How does a nanobody grip a surface where greasy and charged side chains lie side by side? The target, a DUF4276 family protein from an Elusimicrobiota bacterium, presents such a site across helix, strand and loop. Covering its nonpolar groups can pay, but any polar group buried alongside them needs a partner.

Target sequence: MHIELLVEESSAEEALNVILPRILGSGHTFKVYPHQGKTNLLQVLPQRLRTYQAMFRTGWDNCRIAVLLDRDGDDCRELKRRVDAMAAEAGLSTKSKPEGSRFVTLNRIAVEELEAWFFGDQQAILKAYPNLEGKKLRWPAGPDSIRGGTWESLERLLQRGGYHKSGYPKVSGAHRIAEHMDPKTNRSPSFQNFRDGLLALANS

Starting nanobody: QVQLQESGGGLVQPGGSLRLSCAASGTTSNMELMGWYRQAPGKERELVASILFGGPTKYAESVEGRFTISRDNVKNTLYLQMNSLKPEDTAMYYCRDPLTESWGQGTQVTVSS

The predicted pose of the binder on its target:
Amino acid sequence: MHIELLVEESSAEEALNVILPRILGSGHTFKVYPHQGKTNLLQVLPQRLRTYQAMFRTGWDNCRIAVLLDRDGDDCRELKRRVDAMAAEAGLSTKSKPEGSRFVTLNRIAVEELEAWFFGDQQAILKAYPNLEGKKLRWPAGPDSIRGGTWESLERLLQRGGYHKSGYPKVSGAHRIAEHMDPKTNRSPSFQNFRDGLLALANS
Amino acid sequence: QVQLQESGGGLVQPGGSLRLSCAASGTTSNMELMGWYRQAPGKERELVASILFGGPTKYAESVEGRFTISRDNVKNTLYLQMNSLKPEDTAMYYCRDPLTESWGQGTQVTVSS
Repeated sequence: MHIELLVEESSAEEALNVILPRILGSGHTFKVYPHQGKTNLLQVLPQRLRTYQAMFRTGWDNCRIAVLLDRDGDDCRELKRRVDAMAAEAGLSTKSKPEGSRFVTLNRIAVEELEAWFFGDQQAILKAYPNLEGKKLRWPAGPDSIRGGTWESLERLLQRGGYHKSGYPKVSGAHRIAEHMDPKTNRSPSFQNFRDGLLALANS
Repeated sequence: QVQLQESGGGLVQPGGSLRLSCAASGTTSNMELMGWYRQAPGKERELVASILFGGPTKYAESVEGRFTISRDNVKNTLYLQMNSLKPEDTAMYYCRDPLTESWGQGTQVTVSS
């Protein structure tokens, strides 16, 4: 199966290019498409979904679509309902409204944002940033429930280890951490929901 | 609106090669999903190859391994490289944007000994 994955920005693209082979294995292919943030992705998404419907009408049967958004303080149910409605208006089935046992579109939300998934794999962060080992650091109790900004919490953690004193570099930092991630053991509920939904999409 | 102009057809011997071009003008969104179709005399139009966002491709079984679809995003041009041509490839070749349902005028390919 080939998966077209639409994401908000380049940091998500960078992380997923590393992680997706570990989730999907060698039997599937993918392409990740970054955008210019949530507002831009939501603005272009209706037209992009119509293009995918036209693709299916021309006999493409080995393609699936996934959309990944950060919650970023939005109502998670309302955001998901909105993107599901966009897929339905384009004539595309979703996991929540399949055609029989099949669906072609998966909509998922990272809570509160992509960096929660990094906190879901503390060992990946420690391997990427070894100076954090042996320091007394306060790790978040829940990756998807961090107060005061998730990427900002990651930045503060890394700065306490002497890294990135001028600011956390989201794209290169995402790559650096993703290289060490194990998708099977990640503790982020939103990551687990994404991983499992993506496997169901690929086998639909 | 997108406007499509095919070129590069002609008469070629079996085993030969041709490269078709499709120049697109109009809105930039008209290059997201593009395809080459062909119609032999007395037959319906059939999909030969398609390309999505300049990346993933799909081919008819009859041409897979012999034909290559590609695009140049700077020139807004779609290409079909046709190698190892057979008499069965004789047809009028059209480029299409399925989203706007636009067709070009076509270019004739004739493979004959």

Every structure and every effect on binding here is a computer prediction, with nothing measured. Numbering runs sequentially along each chain, without an antibody scheme, and residues belong to the binder unless marked as the target's. Each candidate is built on and compared with the reference, the best design so far.

In CDR2, L52 rests against target E4, Y52, M55 and W60, and F53 against target R48, T51 and Y52. What does L52R+F53Q do?

Result: It is expected to hurt badly, and no reliable binding geometry emerges. Putting polar groups on a largely nonpolar patch is a plausible cause, though either replacement could be responsible.

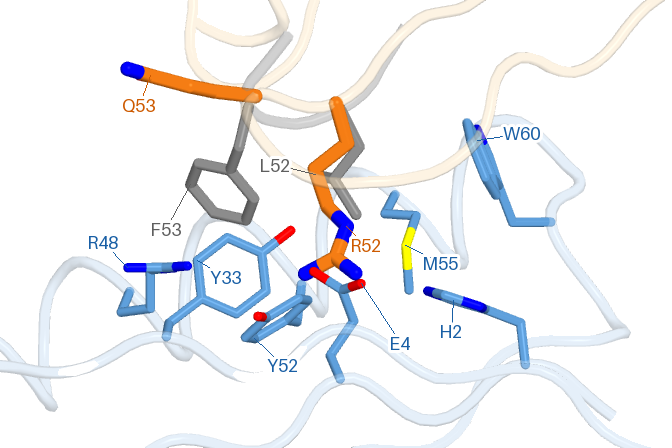
L52R+F53Q overlaid on the reference pose near target E4, Y52, M55 and W60, with old side chains gray, new ones orange and target residues blue. Throughout, dashed lines are the polar contacts of just the one model drawn; only those that persist from model to model count as bonds in the text.

G55 in CDR2 grazes target K31, while L99 in CDR3 lies against target T51. How does G55F+L99Y fare?

Result: It comes out far behind in the prediction, with no trustworthy placement. Two added rings may crowd the interface.

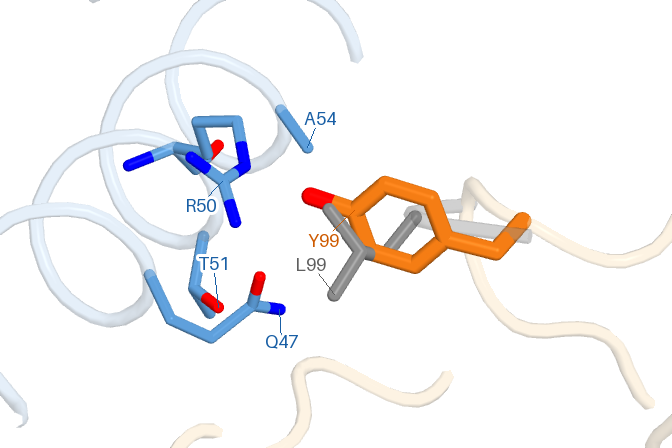
L99Y overlaid on the reference pose near target Q47, R50, T51 and A54.

Beside G55 and its light touch on target K31, P56 contacts target H2 and W60. What about G55V+P56A?

Result: Predicted binding is about level, so the reference stays. V55 finds no consistent partner, and A56 keeps only target W60. Neither glycine nor proline seems indispensable here.

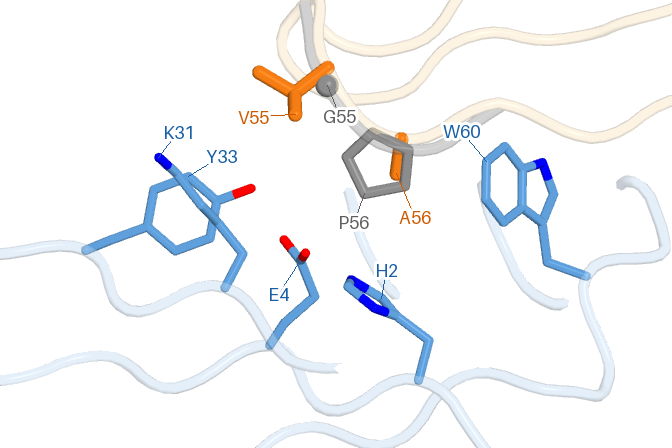
G55V+P56A near target H2, K31 and W60.

With G55 again skimming target K31 and L99 on target T51, what follows from G55F+L99V?

Result: The prediction puts it far behind, without a dependable pose. G55F is common to two such candidates, so its ring may be too bulky where valine is tolerated, but it is never tested alone.

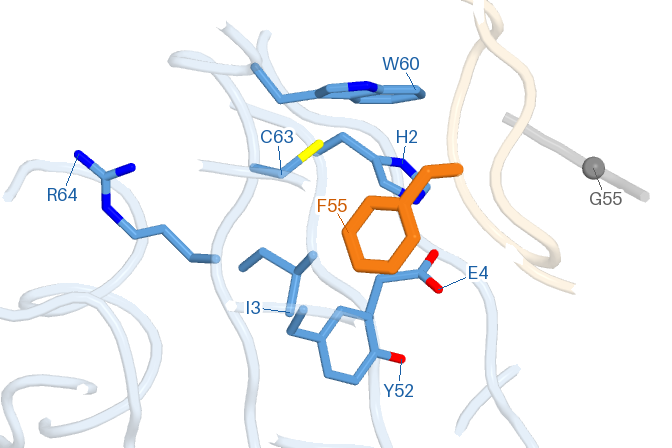
G55F overlaid on the reference pose near target H2, E4 and W60.

I51 in CDR2 only brushes target W60, and P98 in CDR3 sits on target T58. Does I51W+P98Y help or hurt?

Result: It is expected to hurt greatly, and the complex is left uncertain. Position 51 usually points into a nanobody's own body, so tryptophan may distort CDR2, although P98Y could contribute.

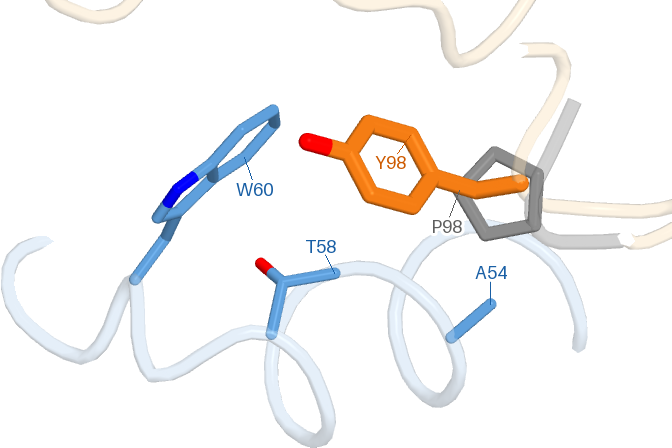
P98Y near target A54, T58 and W60.

P98 and L99 meet the target helix at its T58 and T51, respectively. What happens with P98A+L99T?

Result: This candidate comes out ahead in the prediction and becomes the reference. A98 lightly touches target A54, R57 and T58, while T99 stays on target T51. The contacts do not explain the gain; perhaps the loop settles more easily with smaller residues.

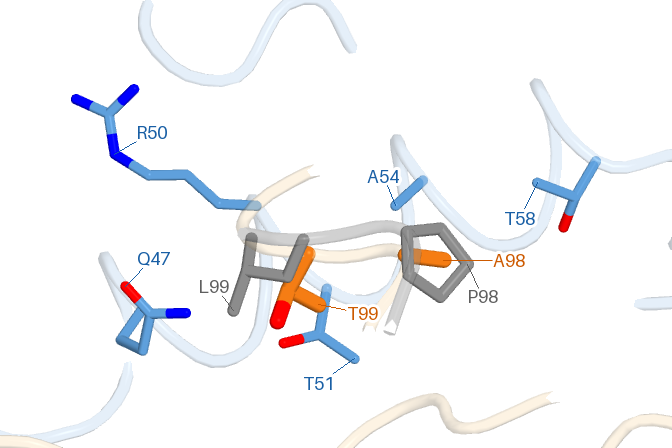
P98A+L99T near target T51, A54 and T58.

F53 now lies among target Y33, R48, T51 and Y52, and the G54 backbone hydrogen-bonds to target K31. How does F53W+G54S compare?

Result: It falls far behind in the prediction. W53 contacts target L6, Y33 and R48 but leaves target T51 and Y52. S54 hydrogen-bonds to target E4 and Y33, and through its backbone to target K31 and Y33. These extra bonds may not repay a displaced ring or the loss of glycine's flexibility.

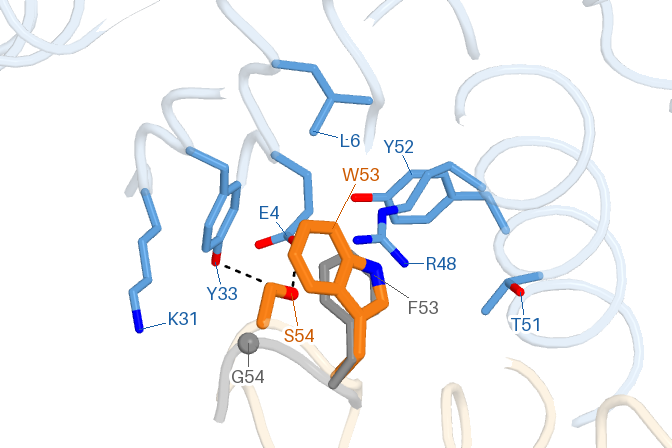
F53W+G54S near target E4, L6, K31, Y33 and R48.

Further along CDR2, T57 just reaches target W60, and K58 lies across target G59 and W60. What does T57M+K58Y bring?

Result: A large loss in binding is expected. M57 remains marginal, and Y58 keeps only target W60. S50 loses its hydrogen bond to that tryptophan, L52 leaves target M55 and F53 leaves target Y33, suggesting that the whole loop is disturbed.

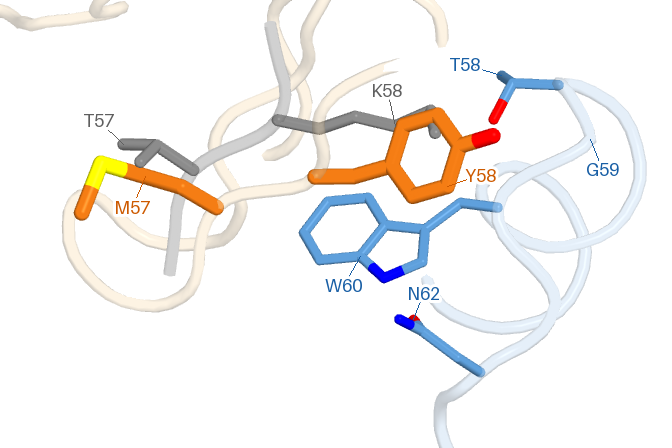
T57M+K58Y near target G59 and W60.

P56 leans on target W60, which T57 scarcely meets. What if the proline moves one place, through P56V+T57P?

Result: The candidate comes out well behind in the prediction. V56 trades target W60 for target H2 and K31, P57 has no lasting contact, and T99 leaves target T51. Proline at 57 may impose an unsuitable backbone shape.

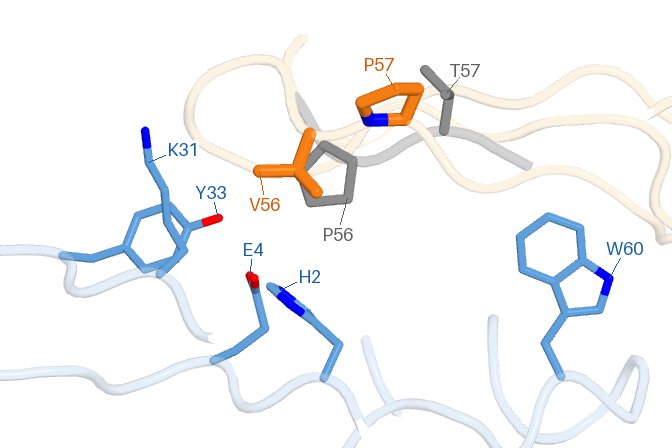
P56V+T57P near target H2, K31 and W60.

F53 contacts target Y33, R48, T51 and Y52, and P56 contacts target W60. Where does F53Y+P56E land?

Result: Far behind, in the prediction. Y53 merely grazes target Y33, E56 lies on target H2 and W60, and L52 loses target E4. The hydroxyl may dislodge the ring, or the new acid may repel target E4.

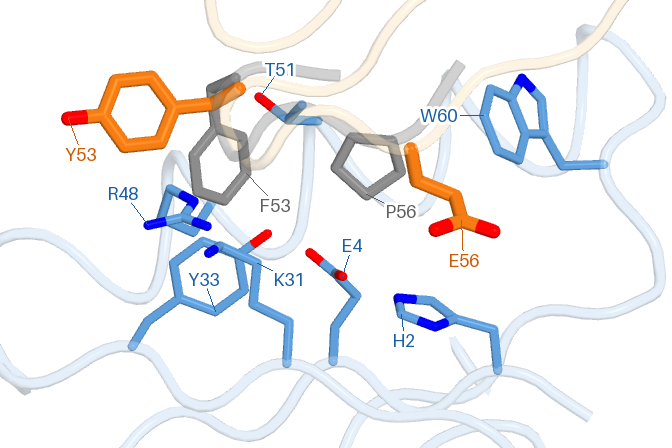
F53Y+P56E near target H2, E4, Y33 and W60.

E32 in CDR1 forms a salt bridge with target R48 and both touches and hydrogen-bonds to target T51, while L52 contacts target E4 and M55. What comes of E32M+L52F?

Result: It is expected to hurt severely, and no credible pose is found. Methionine cannot replace those polar bonds, and phenylalanine may overfill leucine's space.

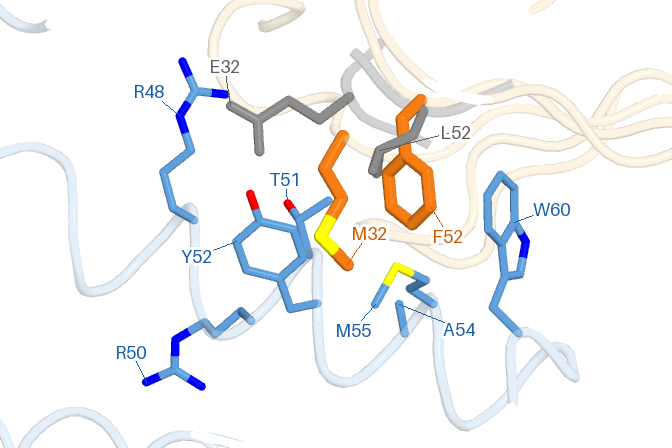
E32M+L52F overlaid on the reference pose near target R48, T51, Y52 and M55.

E32 still holds target R48 and T51, while A98 has only faint contact with target A54, R57 and T58. How about E32T+A98F?

Result: The pair is expected to help and becomes the new reference. T32 hydrogen-bonds to target R48 and nestles against target T51 and Y52, so the salt bridge is dispensable here. F98 and framework L47 both cover target T58, T99 gains target Q47, and the G54 backbone bonds to target Y33. Meanwhile, L33 leaves target A54, and F53 leaves target R48 and Y52. A closer fit along the helix may explain the gain, which cannot be assigned to either replacement alone.

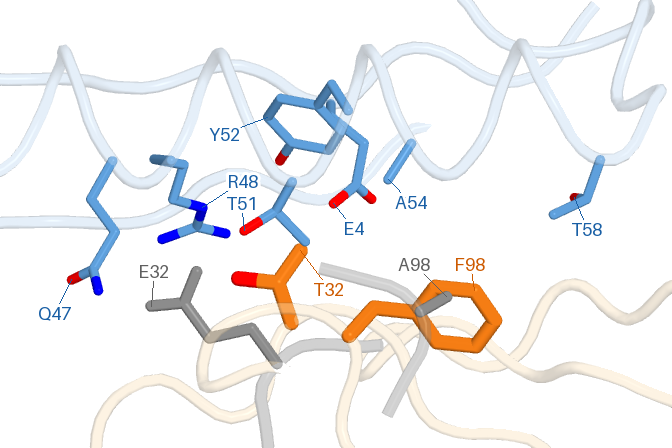
E32T+A98F near target R48, T51, Y52 and T58.

S50, at the base of CDR2, hydrogen-bonds to target W60, and F53 now rests on target K31 and Y33. What is the effect of S50F+F53W?

Result: The prediction places it far behind and offers no convincing complex. Phenylalanine removes the bonding hydroxyl, and both replacements add bulk where room may be scarce.

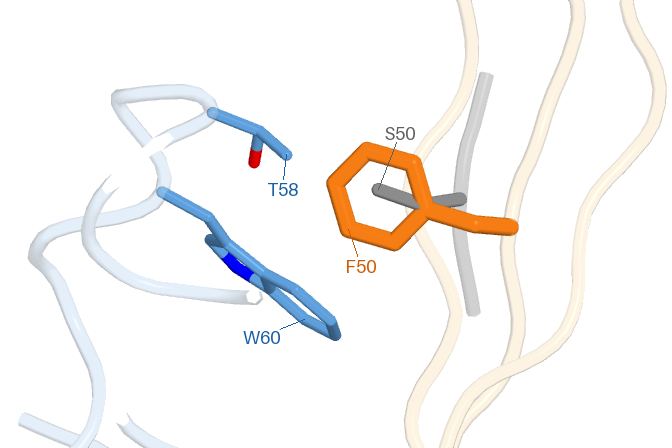
S50F near target T58 and W60.

The G54 backbone bonds to target Y33, while T99 touches target Q47 and hydrogen-bonds to target T51. How does G54L+T99Q do?

Result: It is expected to hurt considerably. L54 only skims target K31 and Y33, and Q99 keeps target Q47 alone. S50 gains packing against target W60, but T32 loses target R48, T51 and Y52. Longer side chains may push apart groups that need to be close.

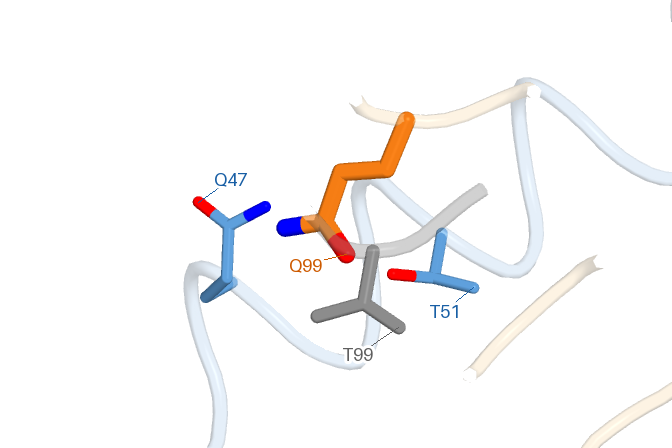
T99Q near target Q47 and T51.

G55 has no regular partner, and P56 sits against target H2 and W60. What does G55D+P56R change?

Result: It comes out far behind in the prediction. D55 forms a salt bridge with target K31. R56 forms one with target E4, hydrogen-bonds to target H2 and contacts target H2 and W60. The binder shifts, bringing F53 onto target R48 and T51 and giving M31 a backbone hydrogen bond to target T51, while T32 loses all three partners. The new charge pairs apparently fail to compensate.

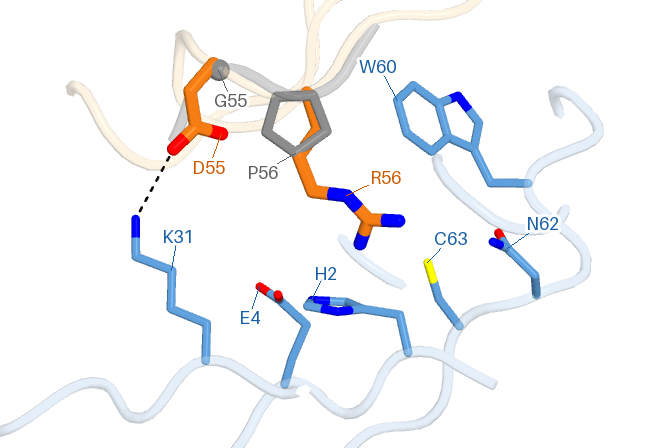
G55D+P56R, with the reference overlaid on the new pose, near target H2, E4, K31 and W60.

The best design overall carries E32T+P98F+L99T. It comes out far ahead of the start in the prediction, with a confidently modelled interface.

Final sequence: QVQLQESGGGLVQPGGSLRLSCAASGTTSNMTLMGWYRQAPGKERELVASILFGGPTKYAESVEGRFTISRDNVKNTLYLQMNSLKPEDTAMYYCRDFTTESWGQGTQVTVSS

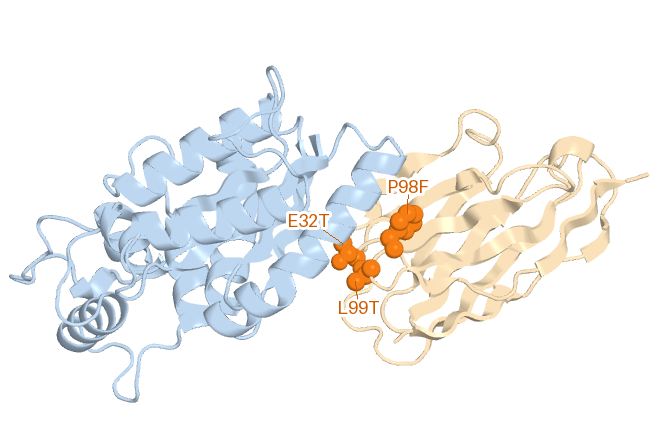
The whole final complex, with the target pale blue, the binder pale orange and the side chains that differ from the start as orange spheres.

What, then, does this target want? Along its helix, the predictions favor short polar side chains: T32 bonding to target R48 and T99 to target T51. Nearby, they favor nonpolar cover for target T58 from F98 and L47.

Around target W60, they favor keeping the starting arrangement. L33 and L52 supply aliphatic packing on target M55 and W60, S50 supplies a small hydrogen-bonding group, and P56 and K58 flank the ring. At the target's strand, they favor phenylalanine at 53 against target K31 and Y33, and glycine at 54 for a close backbone hydrogen bond.

The predictions discourage large rings at 50, 51, 52 and 55, polar replacements at 52 and 53, tryptophan at 53, remodelling of 57 and 58, and new salt bridges that cost existing contacts. Since every replacement comes in a pair, these preferences are inferences about combinations more than verdicts on single residues.